Engineer: The target is an SCP-like extracellular protein from Cyanophyceae: MLASHNRYRTELNLPPLRWSDQLAQNAQGWANELAARGGRRLVHSQGTGEGENLWMGTSGYFSYDDMVAGWGDEKRHFRPGTFPNVSTTGNWADVGHYTQIIWRDTTHVGCALSTAGGNDILVCRYSPPGNYYGRRVY

The starting antibody Fv is: VH: QVQLVQSGAEVKKPGASVKVSCKASGYTFTYFAIHWVRQAPGQGLEWMGWITPEDGTANYAQKVQGRVTMTADTSTSTAYMDLRSLRSDDTAVYYCARMDDRYGLSVWGQGTTVTVSS VL: DIVMTQTPLSLSVTPGQPASISCKSSQSVLGYGGRILLYWYLQKPGQPPQLLIYEGSNRFSGVPDRFSGSGSGTDFTLKISRVEAEDVGIYYCMQLATASPTFGQGTKVEIK

Predicted starting complex, target first:
């Protein structure tokens, strides 16, 4: 998961993210909560002070690299610049997972997986969080 | 230290224009949006818009749309708010403020009093 | 635009007693990743607003611990556990959940 994130950052000459065991532990807590709810809906946690990317898909069909690529493929709609004016679609949410991955001032990531309801659920947490209005992505 | 210093008080007649400056120091000017907020005498805070200095993109409050232009000069690290076709109800203190990520609008200029009277 | 509604608009408090200010938004103020984009400011007479609480419940640097923010979704509260003379002024909530920030009407806090 870390290497997959850092491929996107390396192609932009950005500092690589470092792994945080604390962020991964926090991500596991939320992934377990989503699994306990049945594993059928993605809902963001609230008030953590961390960035959060969520992914869900059919259990056993996707590698971790596939999951991160699901976020990273948003770059095809990405327009460099100042958040939220960063998507060719006019909606930053279409690129918001990718912009968090490449957020220049984010230094750490931690991720965790859970499985429920026939789905794998990936939660990644980021610190400092990204995607603030009026900031450059990089 | 991060600092925003605004131009001095202005007295204008109805129909005139005013241009308020906001000079930034202590940070990379192009990284952060500058917001403009005004406060009429005895009234609450009213957001007017923001400018992104890197690309010159601005977003304006609907109430002032068409009468305001916000610009930034990156060579002097200065943001400007130009309000045209002034009316007596534009009498207010005008603040600039920097958008500080998770802290929001945590750094404010000292304010510029604009008085519109005949 | 998100409408921010504060109650009460005016509050007169005996020194040392608690104060509570409500802020209700017309829609959710959650941003990316579920962050609560709700802020509290104090404006003392003749001064710019100063930040007290960011992202719903976090005290800004230098803010005394008698100030606390709470709430979720659309309902938020600022509490002052023991009001002091230096706390006099107008309190505003503000949202940053959209590209067009909006403020509440303000709550004037006075000592009686």

Where do they meet?

Analyst: The heavy chain mainly faces the target loop from Y132 to R136, while light-chain CDR-L1 reaches toward target E52, N53 and W92. All structures and binding outcomes here are computed predictions, not measurements. Numbering runs sequentially along each chain.

Engineer: What does heavy-chain M99Q in CDR-H3 do?

Analyst: Predicted binding is stronger. Methionine only grazes target Y133, whereas glutamine's amide hydrogen-bonds to its backbone, which likely explains the gain. This mutant becomes the current lead.

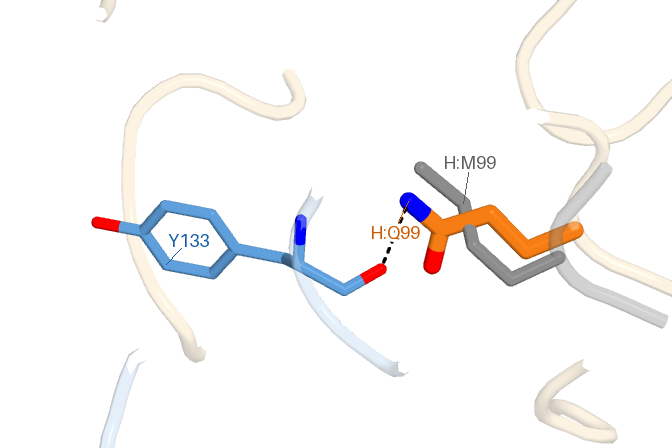
Heavy-chain M99Q beside target Y133, with the old side chain gray, the new one orange and the target blue. Only one of the repeated predictions is pictured each time, with dashes for its possible hydrogen bonds; the text follows the consensus of the predictions, so the two can differ.

Engineer: And light-chain L96W in CDR-L3?

Analyst: It is favored by the calculation and joins the current lead. Leucine hardly reaches target Y133, but tryptophan's broad ring rests against it, probably filling the space better. Heavy-chain T52 also trades packing on target G134 for a hydrogen bond to its backbone.

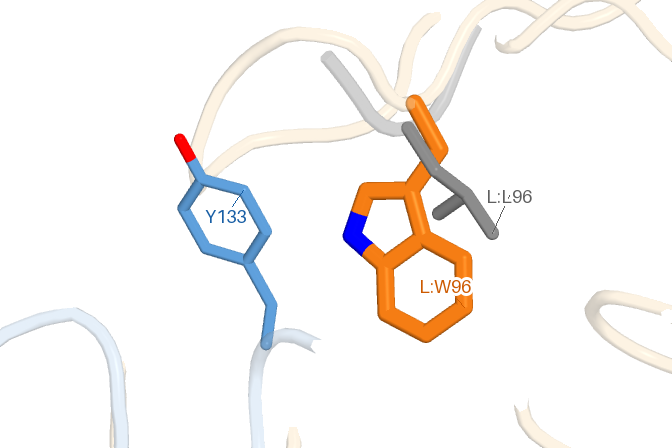
Light-chain L96W beside target Y133.

Engineer: How about heavy-chain R102T in CDR-H3?

Analyst: Predicted binding is about the same, so the current lead stays. Threonine gives up most of arginine's packing against target Y132, while light-chain R35 gains a hydrogen bond to that tyrosine, possibly compensating.

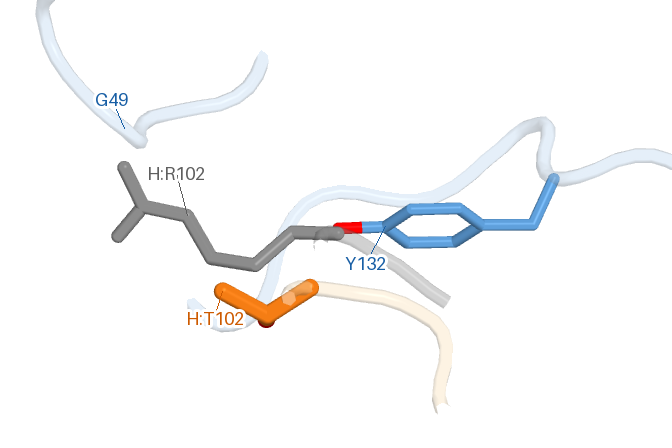
Heavy-chain R102T with target G49 and Y132.

Engineer: What happens with light-chain Y32N in CDR-L1?

Analyst: It comes out far behind in the prediction. Tyrosine nestles against target G51, W92, Q100 and N131, hydrogen-bonding to N53 and the E52 backbone. Asparagine keeps only the W92 contact and seems too small for this pocket.

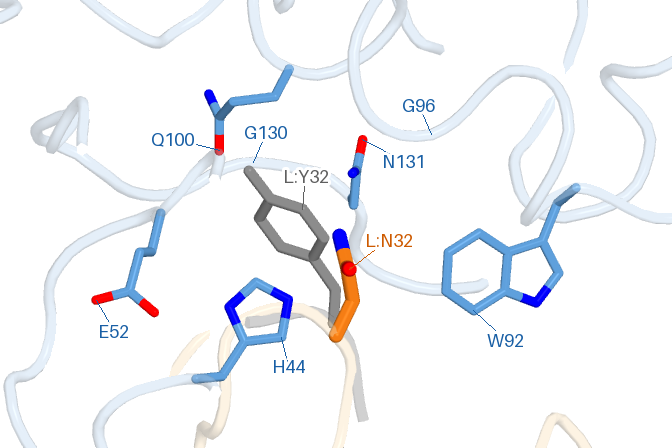
Light-chain Y32N among target residues including E52, W92, Q100 and N131.

Engineer: And heavy-chain Y31E in CDR-H1?

Analyst: Expected affinity is essentially unchanged, and tyrosine stays. Either residue hydrogen-bonds to target R135 through its own backbone, which may be why the swap matters little.

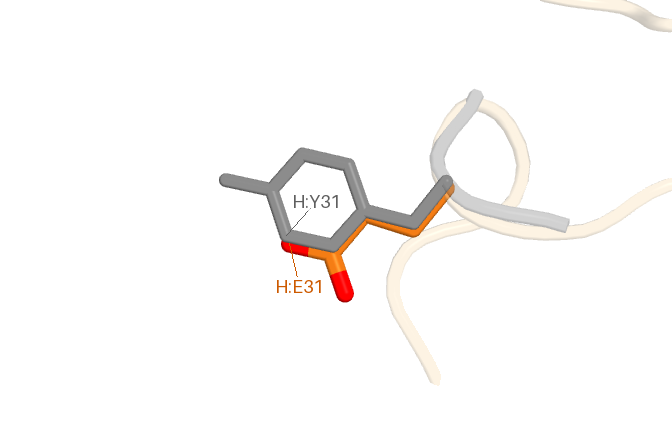
Heavy-chain Y31E, with no target residue near enough to be drawn.

Engineer: How does light-chain G33P in CDR-L1 fare?

Analyst: It is strongly disfavored by the calculation. Glycine skims target H44, S45 and E52, while proline presses against H44. Neighboring light-chain Y32 also picks up target H44 but loses G51 and Q100. Proline's rigid backbone may reshape the loop and unseat that tyrosine.

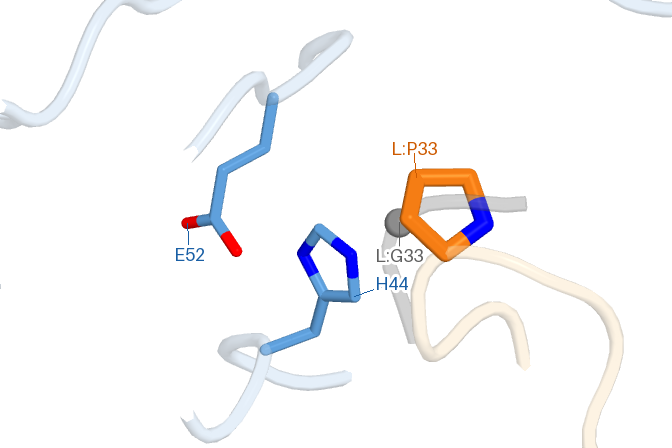
Light-chain G33P near target H44 and E52.

Engineer: What about heavy-chain D101V in CDR-H3?

Analyst: It is expected to reduce affinity. Valine lies against target Y132 and R135 as aspartate does, but cannot form the salt bridge with R135. That is the likely cost, though heavy-chain T52 also loses its hydrogen bond to target G134.

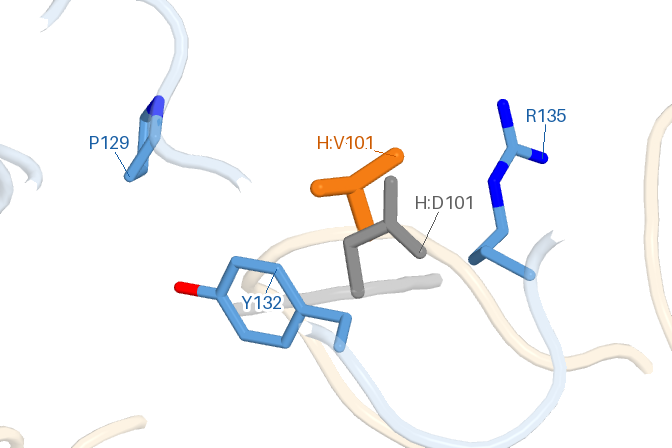
Heavy-chain D101V with target P129, Y132 and R135.

Engineer: And light-chain Y32W?

Analyst: It comes out level in the prediction, so tyrosine remains. Tryptophan loses the hydrogen bonds to target E52 and N53 but packs against those residues and G96, while retaining W92, Q100 and N131. A larger aromatic surface, perhaps helped by new contacts elsewhere, appears to offset the loss.

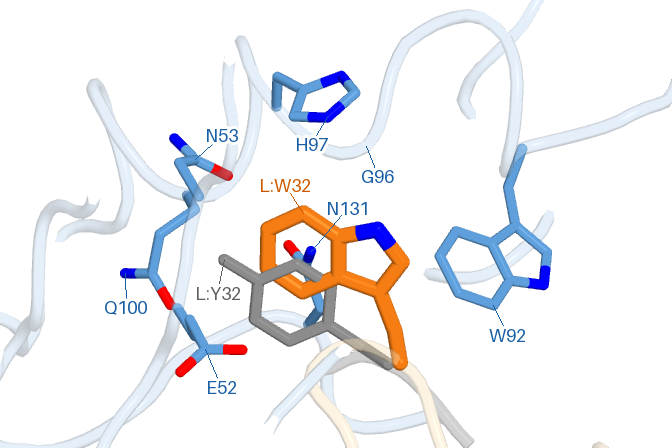
Light-chain Y32W among target residues including E52, N53, W92 and G96.

Engineer: What if heavy-chain Y31F and D101E come together?

Analyst: Predicted binding is far weaker. Phenylalanine loses the backbone hydrogen bond to target R135. Glutamate keeps the salt bridge to R135 but stops packing against it, and sits near the like charge of target D105. Repulsion may contribute, but neither edit is tested alone.

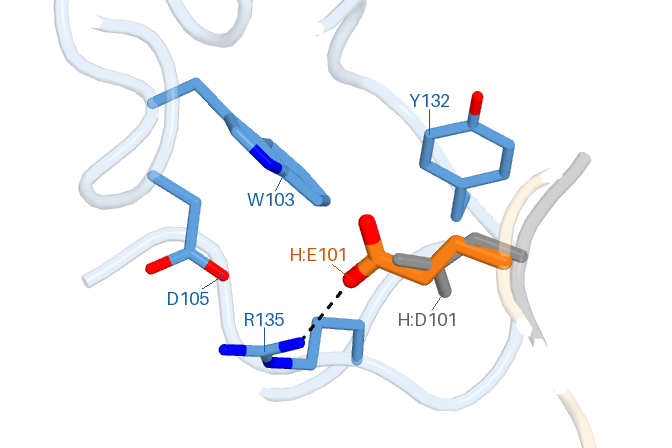
Heavy-chain D101E with target W103, D105, Y132 and R135.

Engineer: And heavy-chain D101E with light-chain Y32L?

Analyst: This mutant is expected to be a much weaker binder. Its placement on the target is too uncertain for contacts to explain the result. Leucine lacks tyrosine's ring and hydroxyl, and glutamate is longer than aspartate, so either could matter.

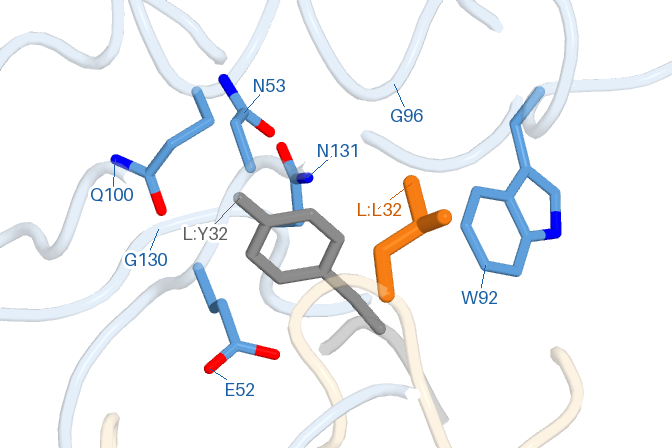
Light-chain Y32L with target residues including E52, N53, W92 and Q100.

Engineer: How about heavy-chain F32L in CDR-H1 with heavy-chain A58P in CDR-H2?

Analyst: The pair comes out ahead in the prediction, and both enter the current lead. Leucine settles against target R135, which phenylalanine only brushes in the preceding lead. Neither alanine nor proline makes lasting target contact, though proline might stiffen its loop. Heavy-chain W50 also shifts from target T82 to Y133, and light-chain R35 gains a hydrogen bond to target Y132. The credit cannot be assigned to either edit.

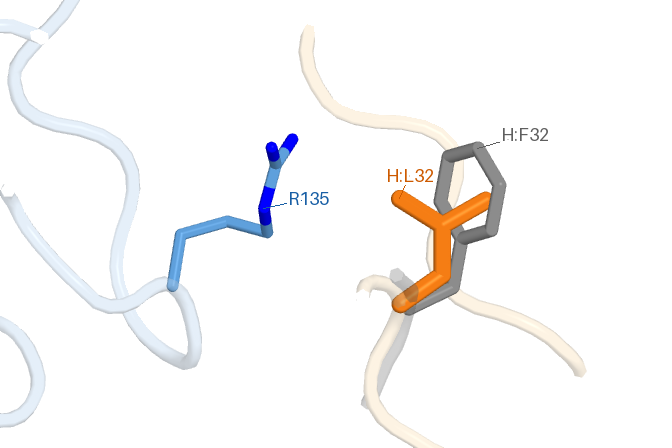
Heavy-chain F32L beside target R135.

Engineer: What do light-chain R35F in CDR-L1 and light-chain W96M do together?

Analyst: They are disfavored by the calculation. Arginine hydrogen-bonds to target Y132 and the backbones of G130 and N131, whereas phenylalanine leans on G49, E50 and P129. Methionine loses tryptophan's contact with target Y133. Either loss could be responsible.

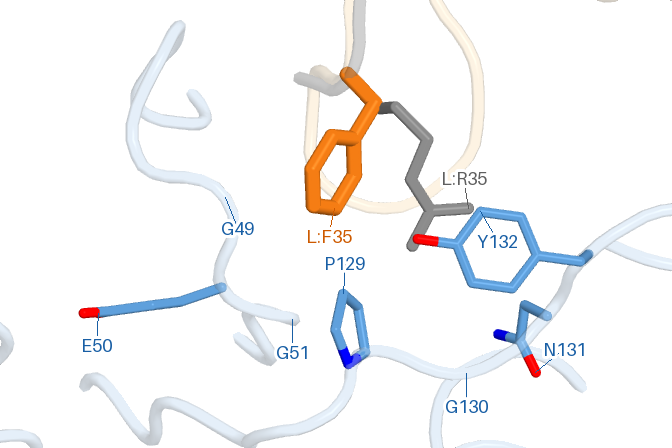
Light-chain R35F with target residues including G49, E50, P129 and Y132.

Engineer: And light-chain R35L alone?

Analyst: Predicted affinity holds about steady, and the current lead is unchanged. Leucine exchanges arginine's hydrogen bonds for packing against target G49 and P129. Those bonds therefore seem replaceable, suggesting that the previous mutant suffers from losing tryptophan or from phenylalanine's bulk.

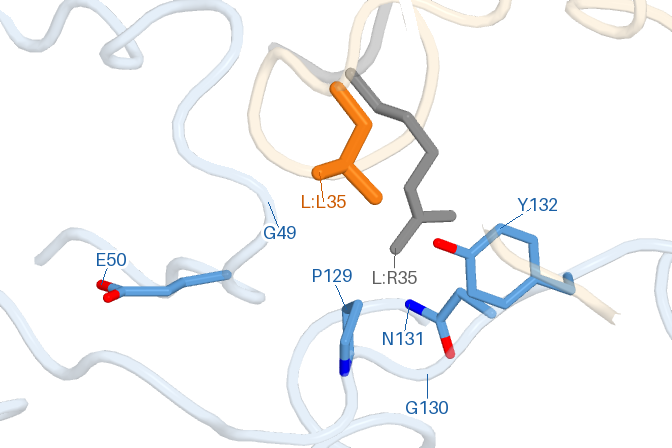
Light-chain R35L with target residues including G49, P129 and Y132.

Engineer: What about light-chain G33N with light-chain A99P in CDR-L3?

Analyst: The combination is expected to reduce affinity sharply. Asparagine, like glycine, makes only glancing contacts, while proline keeps alanine's contact with target P84 and adds Y133. However, heavy-chain D101 stops packing against target R135, and light-chain Y32 loses target G51 and Q100. The latter echoes light-chain G33P, hinting that the loop needs glycine, though the edits are not separated.

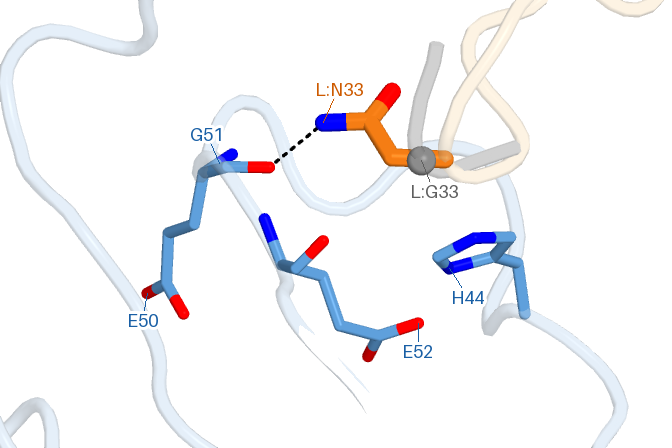
Light-chain G33N near target H44, E50, G51 and E52.

Engineer: How does heavy-chain R102P compare?

Analyst: The calculation shows no real preference, so arginine stays. Proline scarcely meets target Y132, and heavy-chain D101 loses its packing against target R135. As with threonine, arginine's contact appears dispensable.

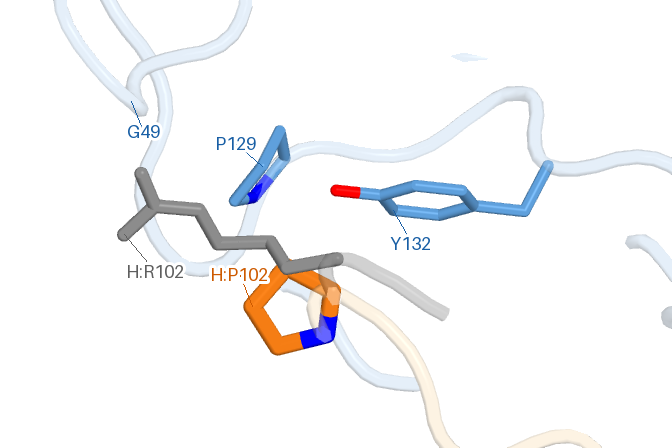
Heavy-chain R102P with target G49, P129 and Y132.

Engineer: Which design ranks highest overall?

Analyst: The one carrying heavy-chain F32L, A58P and M99Q with light-chain L96W, which is expected to be a far stronger binder than the start: VH: QVQLVQSGAEVKKPGASVKVSCKASGYTFTYLAIHWVRQAPGQGLEWMGWITPEDGTPNYAQKVQGRVTMTADTSTSTAYMDLRSLRSDDTAVYYCARQDDRYGLSVWGQGTTVTVSS VL: DIVMTQTPLSLSVTPGQPASISCKSSQSVLGYGGRILLYWYLQKPGQPPQLLIYEGSNRFSGVPDRFSGSGSGTDFTLKISRVEAEDVGIYYCMQWATASPTFGQGTKVEIK

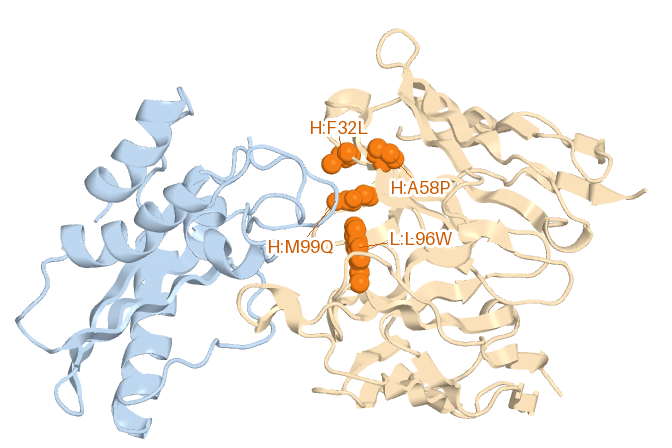
The final complex, with the target pale blue, the binder pale orange and side chains that differ from the start as orange spheres.

Engineer: So what does this target want from a binder?

Analyst: The predictions favor a close fit around target Y133 and R135. For Y133, that means glutamine at heavy-chain 99 to bond with the backbone and tryptophan at light-chain 96 for packing. For R135, it means a short acidic side chain at heavy-chain 101, plus leucine at heavy-chain 32, favored in combination with proline at heavy-chain 58. The pocket by target W92 prefers a large aromatic at light-chain 32, with glycine following it.

Heavy-chain 102 tolerates threonine or proline, heavy-chain 31 glutamate, and light-chain 35 leucine. The predictions argue against shrinking light-chain Y32, replacing light-chain G33 or removing the charge of heavy-chain D101. Lengthening that aspartate also looks risky, though the evidence comes only from paired edits.